# Fitting a helical minibinder to a ribonucleotide reductase activator

A glutamate sitting beside two helical leucines was the most distinctive residue of this site, a negative charge at the edge of a nonpolar patch. The target was the anaerobic ribonucleoside-triphosphate reductase-activating protein of Exiguobacterium, or possibly one domain of it, and the binder was a 79-residue minibinder. All structures here were computed models of the two proteins together, and all binding outcomes were predicted from them rather than measured.

Target sequence: MRLLQILADSVVDGPGLRTVVFFAGCPHHCPGCHNPDSWAVEGGEDCSVEQVIEQIQQMGSYRVTISGGEPFLQQQALSELVHALTGYDIYLFTGYRLEQLLDDTQARQILSQVDCLIDGRYIQRLHDHSLAIRGSTNQRIFNREQLQLILE

Starting binder: VSELEKKAEKLIEKLAEEFKEELKKNEDEDEDEAYSRAESEVFANIEDEDAYALMIGVAAYLKGDYEKAYKYAKKILNR

Backbone model:
């Protein structure tokens, strides 16, 4: 999988101290994007799922946030990572809307294994500094119960 | 057709029509901004945990996937 970074002990990417996995590559190119270096997949480094899991385990938290560019550009790698993180509390960010993912069987399988999904593109005009983990008001937060209801 | 099914159809059809009307109200918005504003207006009085499923049902309805659209409305009404 192509990754930009694995960051330990984040307090801004979800509740608690979290390990954040930043995927390389993004098709969305949002105006005012906070990380335009994420757009090119070539900007990342090639890592195996095993290497990533070893790093996550060394960082000591069972709370993982998957973000970066767009994780669903590397959907097979995302699937393998999420499966290997069984027992972790998993937050997943995507610039896609959930409606765009529901007809894809592999995407549905990935979503069934996460604890929280934050969907939607960053829209600069809708930016709101008061939001906890969202950048703009158009983004939605789905907890596990809501995801299970929707995926049934 | 059961009473639950009739209520689900009525609910989703009403929300979908309101959503279509909201999308038309400001032609100068880009597509994502228009969608977000319409969702805010149409679902303003619905709690997020119900609203997100109904939003997905409305999106399905607008694509002509009526079976999926009514399924989501039924899930919310039966909770």
């Amino acid at each position: 999988m192509r990754l930009l970074q694995i960051l330990a002990d984040s307090v801004v990417d979800g509740p608690g101290l979290r390990t954040v996995v930043f995927f390389a590559g993004c098709p969305h190119h949002c105006p005012g994007c906070h990380n335009p270096d994420s757009w090119a997949v070539e900007g990342g480094e090639d890592c195996s799922v095993e290497q990533v899991i070893e790093q996550i385990q060394q960082m000591g938290s069972y709370r993982v946030t998957i973000s970066g560019g767009e994780p669903f550009l590397q959907q097979q790698a995302l699937s393998e990572l999420v499966h290997a993180l069984t027992g972790y509390d998993i937050y997943l960010f995507t610039g896609y809307r959930l409606e765009q993912l529901l007809d894809d069987t592999q995407a549905r399988q990935i979503l069934s294994q996460v604890d929280c999904l934050i969907d939607g593109r960053y829209i600069q005009r809708l930016h709101d500094h008061s939001l906890a983990i969202r950048g703009s008001t158009n983004q939605r937060i789905f907890n596990r119960e809501q995801l299970q209801l929707i995926l049934e | 057709v059961s009473e639950l099914e009739k209520k689900a159809e009525k609910l989703i059809e009403k929300l979908a029509e309101e959503f279509k009307e909201e999308l038309k109200k400001n032609e100068d918005e880009d597509e994502d901004e228009a969608y977000s504003r319409a969702e805010s207006e149409v679902f303003a009085n619905i709690e997020d945990e119900d609203a997100y499923a109904l939003m997905i049902g409305v999106a399905a309805y607008l694509k002509g996937d009526y079976e999926k659209a009514y399924k989501y409305a039924k899930k919310i009404l039966n909770r």

That glutamate was target E99, and the patch comprised L98, L102, F142, L149 and I150. Binder helix 3 lay across the patch, helix 2 presented acidic side chains to target R97, R121 and R125, and helix 4 met the end of the target chain. Each mutant was made from and compared with the reference, meaning the best design up to that point.

## The margins of the nonpolar patch

E49->L replaced a glutamate on binder helix 3 that only grazed target Q146. Predicted binding was essentially unchanged, and the starting design remained the reference. The leucine rested against target Q146 and L149, but this added contact was perhaps too peripheral to matter.

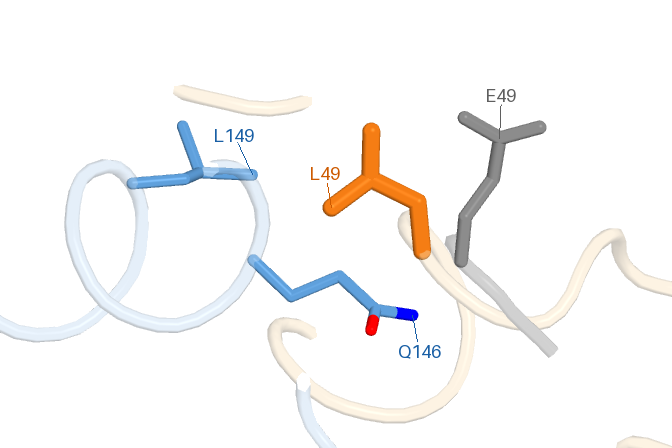
Binder E49->L beside target Q146 and L149, with the old side chain in gray, the new one in orange and target residues in blue. The close-ups each come from a single predicted structure, whose polar contacts are dashed; the text follows the consensus of the predictions, so the two can differ.

On binder helix 2, S36->D altered a serine that lay against target N138. The result was neither a predicted gain nor a loss, and serine stayed. The aspartate touched target L126 and N138 and formed hydrogen bonds to T137 and the N138 backbone. The cost of stripping water from a carboxylate may have cancelled the value of those bonds.

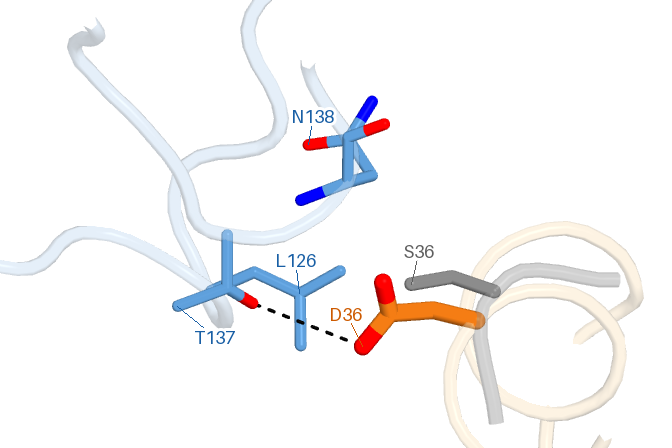
Binder S36->D with target L126, T137 and N138.

Y72->L removed a tyrosine on binder helix 4 that leaned on target I150 and hydrogen-bonded to its backbone. This mutant was expected to be a stronger binder and became the reference. Leucine gave up the hydrogen bond but contacted both target L149 and I150. Nearby, binder K75 gained a salt bridge to target E152, while binder K68 lost one to target D103. A smaller aliphatic group probably suited the two nonpolar side chains, although the rearranged neighbors may have contributed.

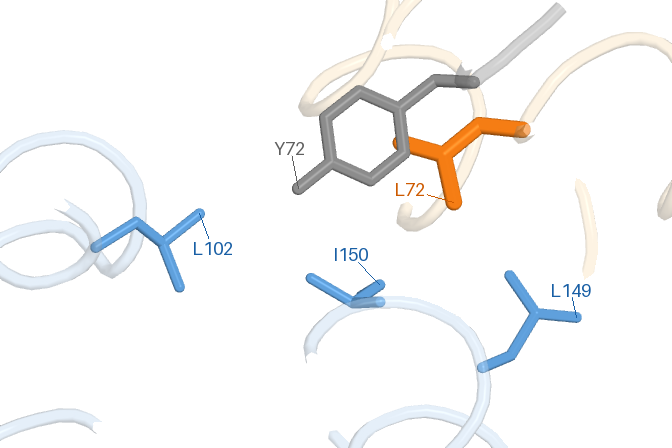
Binder Y72->L with target L102, L149 and I150.

In the new reference, binder E49 made a backbone hydrogen bond to target Q146 and sat near the like charge of target E145. The substitution E49->S left predicted binding about level and was not kept. Serine preserved the hydrogen bond and removed the opposing charge, which suggested that the repulsion had cost little.

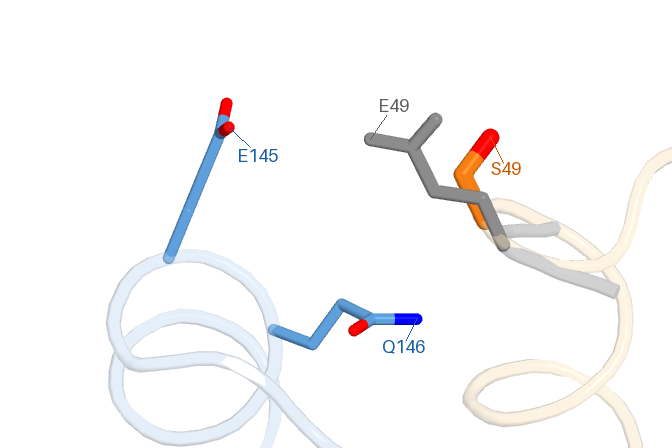
Binder E49->S with target E145 and Q146.

## The face of helix 3

I56->Y changed a binder isoleucine nestled among target L98, E99 and I150. A large predicted loss followed, and the mutant could not be placed reliably on the target. There were thus no new contacts to interpret, but a rigid ring with a polar group plausibly did not fit the space that isoleucine had filled.

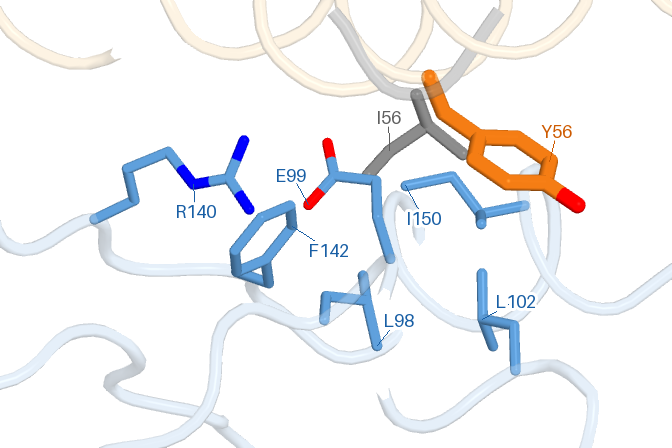
Binder I56->Y amid target L98, E99, L102, F142 and I150.

E49->K reversed the charge of the binder glutamate next to target E145 and Q146. The mutant was expected to bind about as well as the reference, which stood. Lysine merely brushed Q146 and formed no salt bridge with E145. With nonpolar, small polar and positive replacements all faring alike, position 49 appeared indifferent to side-chain chemistry.

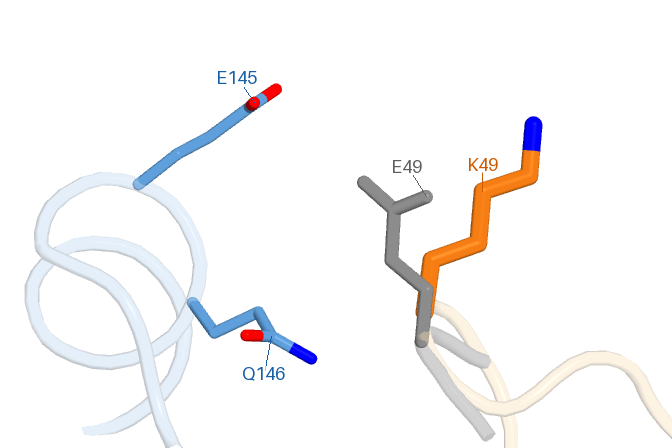
Binder E49->K with target E145 and Q146.

I56->V trimmed one carbon from the binder side chain that met target L98, E99 and I150. No appreciable change in binding was predicted, and isoleucine was retained. Valine held on to E99 and I150 but not L98, while binder A53 came into contact with target I150. Keeping a branched, nonpolar shape was apparently enough.

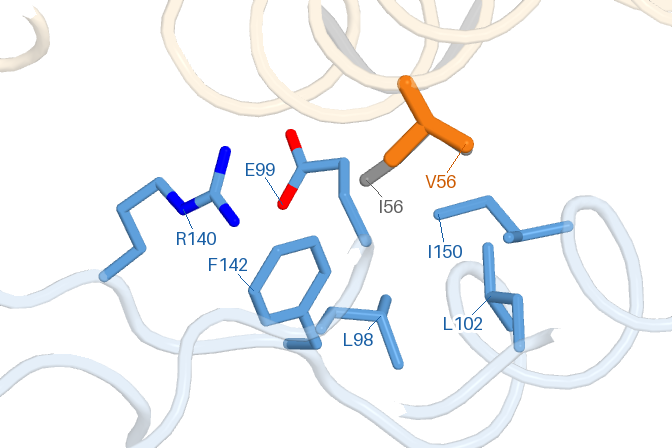
Binder I56->V amid target L98, E99, L102, F142 and I150.

Y52->Q exchanged a binder tyrosine that lay along the target strand formed by R140, I141 and F142. It brought a predicted gain and was carried forward with L72. Glutamine still touched F142 and now hydrogen-bonded to the backbone of I141. Helix 2 also changed partners, as binder D32 took over the salt bridge to target R97 from binder E39, and binder Y35 formed a hydrogen bond to target E99. The likely advantage was that an amide could satisfy a strand backbone against which the ring had only rested.

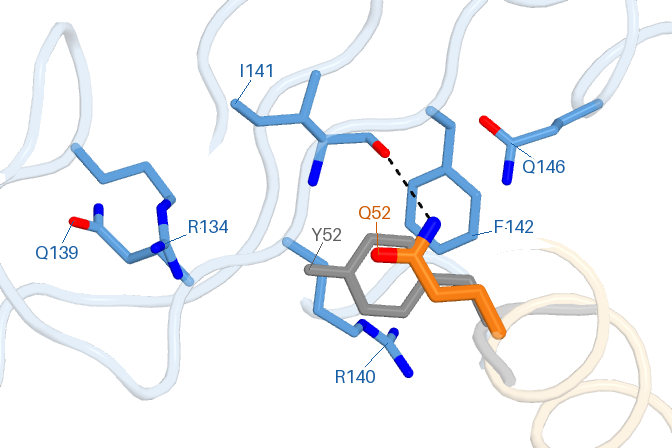
Binder Y52->Q with target Q139, R140, I141, F142 and Q146.

## The arginine cluster and the terminal helices

D32->H replaced the binder aspartate that now bridged target R97 and R121. The mutant was expected to be a weaker binder. Histidine touched R121 and hydrogen-bonded to it, but both salt bridges disappeared, as did one between binder D30 and target R121. A mostly neutral ring was probably a poor substitute for a negative charge between two arginines.

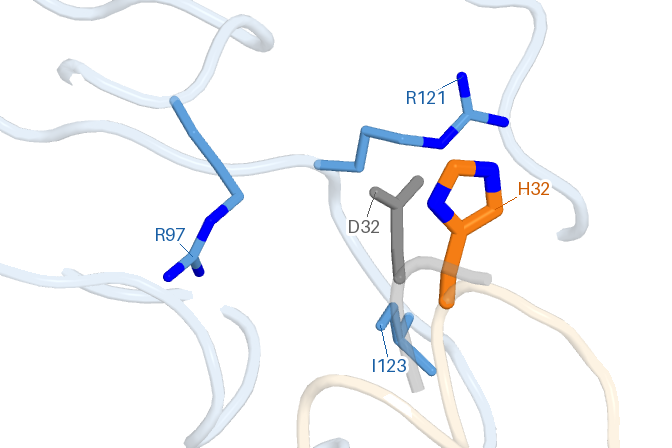
Binder D32->H with target R97, R121 and I123.

Near the end of binder helix 4, I76->L shifted the branch point of a side chain resting on target L149. The outcome was a predicted loss. Leucine still rested on L149, so the contacts did not explain the difference.

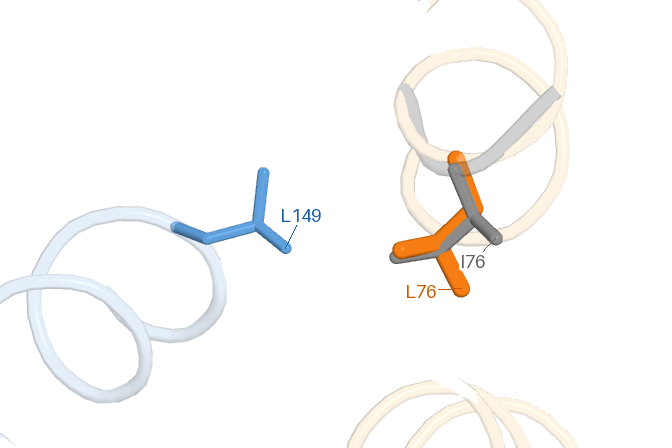
Binder I76->L with target L149.

I76->W put a large aromatic group in place of the same isoleucine beside target L149. Weaker binding was predicted for this mutant too. Tryptophan found no lasting contact, binder L72 lost touch with target I150, and binder K75 lost its hydrogen bond to the target L149 backbone. Together, the two substitutions suggested that the particular shape of isoleucine helped seat helix 4.

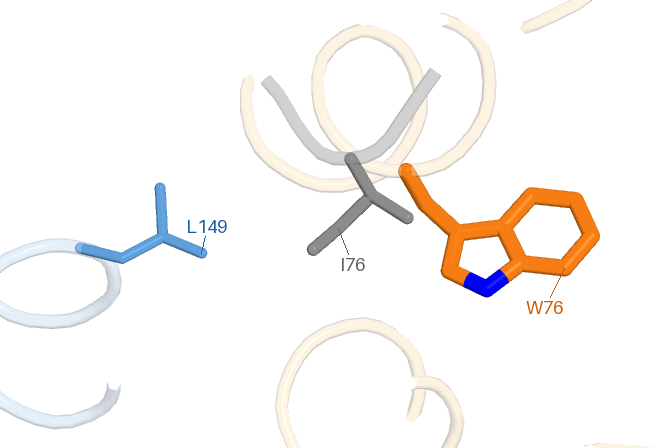
Binder I76->W with target L149.

## Around target E99 and L149

A59->K lengthened a small residue on binder helix 3 that sat directly against target E99. The predicted loss was large. Lysine did form a salt bridge with E99, but its charge also came close to target R97 and R140, and binder D32 lost its bridge to R97. Repulsion and crowding probably outweighed the new ion pair, a reminder to judge a charged residue together with its neighbors.

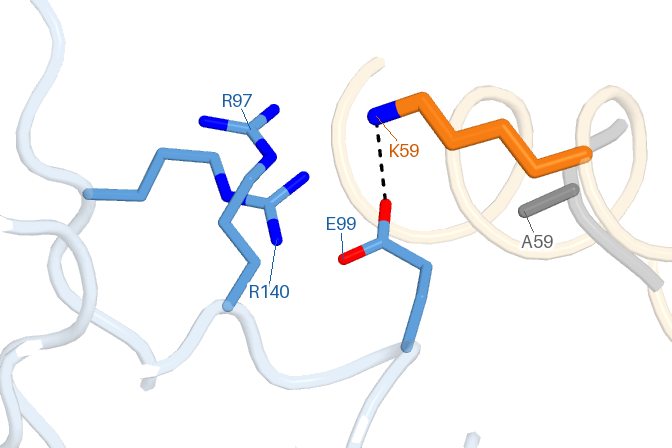
Binder A59->K with target R97, E99 and R140.

R79->A shortened the binder's terminal arginine, which made only glancing contact with target L149. This mutant was expected to bind more weakly. Alanine had no consistent partner on the target, and the distant binder Y35 lost its contacts with target E99. So faint an original contact offered no clear reason for the result.

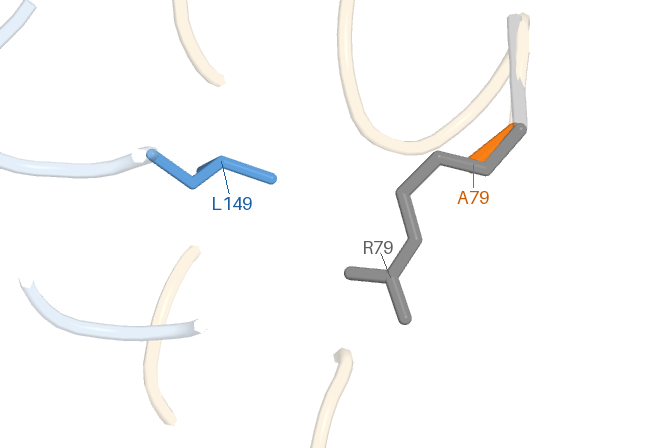
Binder R79->A with target L149.

I56->H introduced an imidazole where the binder isoleucine by now touched target L98, E99, F142 and I150. The mutant was expected to be a much weaker binder, and the models gave no trustworthy arrangement of the complex. Set beside tyrosine and valine, histidine supported the inference that this spot accepted compact aliphatic groups and rejected rings bearing polar atoms.

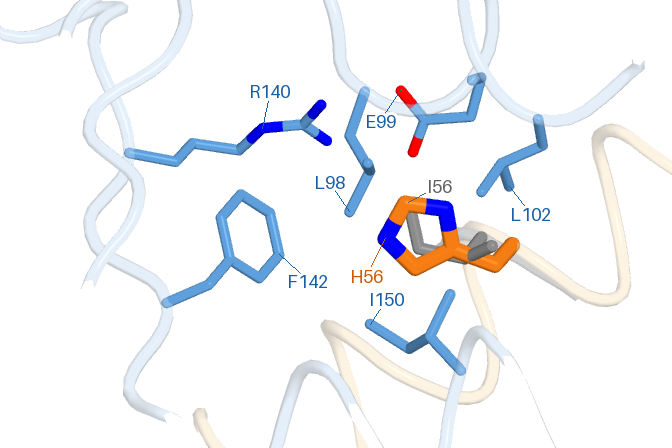
Binder I56->H amid target L98, E99, L102, F142 and I150.

## Along helices 2 and 3

E33->Q neutralized a binder glutamate that lay on target I123 and formed a salt bridge with target R125. Predicted binding held steady, and the reference was unchanged. Glutamine kept the I123 contact and hydrogen-bonded to R125, so reach and polarity seemed to suffice here without a full charge.

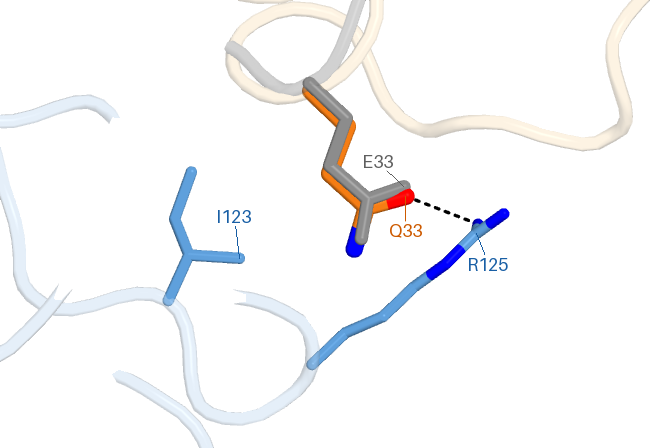
Binder E33->Q with target I123 and R125.

A59->G deleted the binder methyl group that pressed on target E99. This produced a predicted loss. Glycine scarcely reached E99, and no other contacts changed. The missing packing, or the low helix propensity of glycine, could have been responsible. Alanine had now fared better than both a longer and a shorter residue.

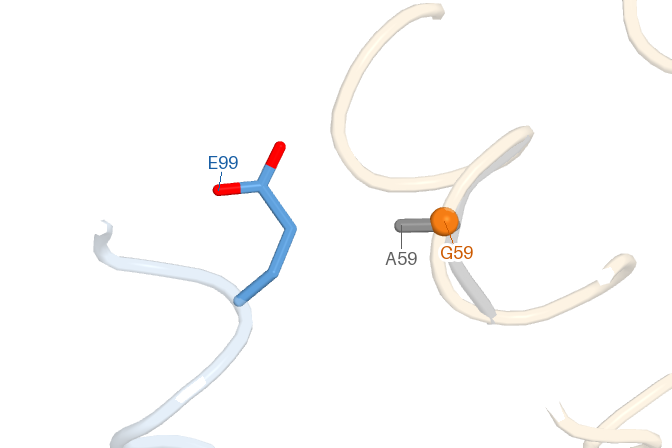
Binder A59->G with target E99.

S36->A took the hydroxyl from the binder serine adjoining target N138. The mutant was expected to be neither stronger nor weaker as a binder and was set aside. Alanine lightly brushed target I123, L126 and N138, suggesting that the hydroxyl was dispensable. Binder Y35 lost its contacts with target E99 here as well, which argued against blaming that change alone for predicted losses in other mutants.

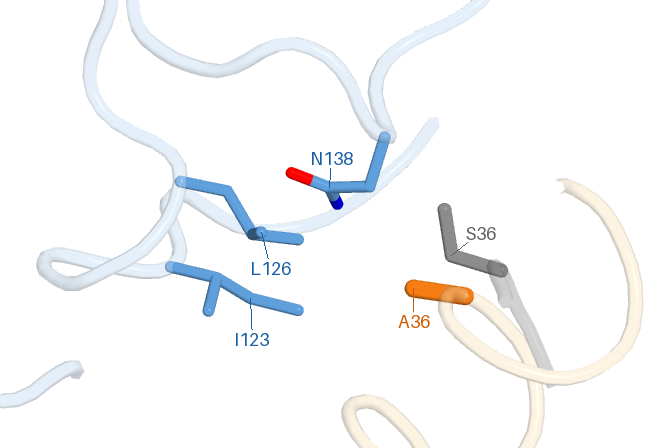
Binder S36->A with target I123, L126 and N138.

A53->I enlarged an alanine on binder helix 3 that only just reached target L149 and I150. The substitution gave a predicted gain, and the mutant became the reference. Isoleucine settled against target Q146, L149 and I150, and binder K68 gained a hydrogen bond to the target I150 backbone. The larger nonpolar side chain most likely filled a gap against the target's terminal helix.

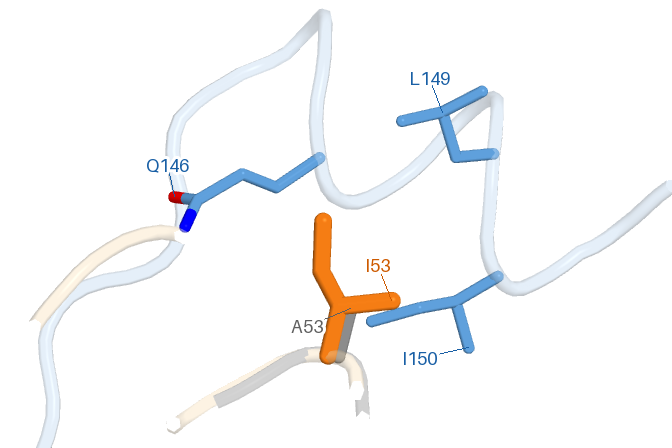
Binder A53->I with target Q146, L149 and I150.

D32->P placed a proline early in binder helix 2, where aspartate paired with target R97 and R121. A loss in binding was predicted. Proline touched R121 but could form neither salt bridge, and the bridge from binder D30 to R121 also vanished. Binder E39 picked up target R97, as it had in the histidine mutant, but apparently could not make up for the missing charge at position 32.

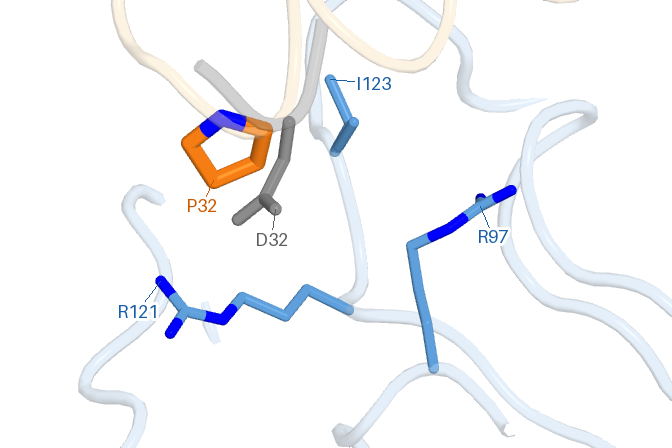
Binder D32->P with target R97, R121 and I123.

## The interface as a whole

The best design carried Y52->Q + A53->I + Y72->L. It was expected to be a much stronger binder than the starting design, and its interface was modelled with confidence.

Final binder: VSELEKKAEKLIEKLAEEFKEELKKNEDEDEDEAYSRAESEVFANIEDEDAQILMIGVAAYLKGDYEKAYKLAKKILNR

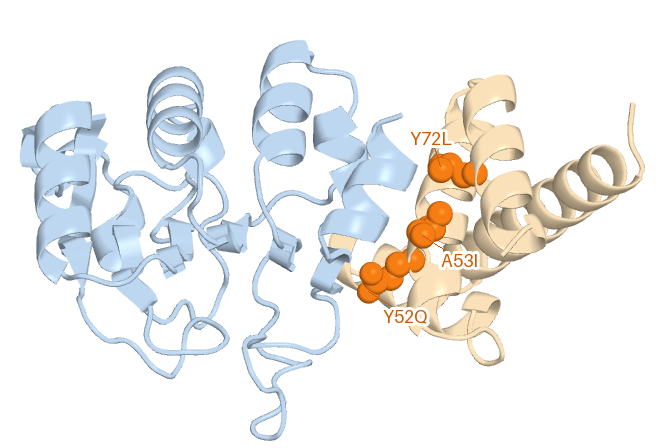
The whole final complex, with the target in pale blue, the binder in pale orange and the side chains that differ from the start as orange spheres.

The predictions favored an interface built around binder helix 3. Position 56 needed a branched aliphatic residue, isoleucine or valine, against the target's nonpolar patch. Isoleucine at 53 extended the packing to target L149 and I150, glutamine at 52 engaged the target I141 backbone, and alanine at 59 suited the close approach to target E99. On helix 4, the predictions preferred leucine at 72, isoleucine at 76 and arginine just beyond at 79. None of these three was a steady contact in the final model, so their roles may have been partly indirect.

On helix 2, the predictions favored a negative charge at binder position 32, between target R97 and R121, whereas binder positions 33, 36 and, on helix 3, 49 tolerated every replacement tried. The changes to avoid were above all tyrosine or histidine at 56 and lysine at 59, followed by glycine at 59, loss of the aspartate at 32, leucine or tryptophan at 76, and alanine at 79.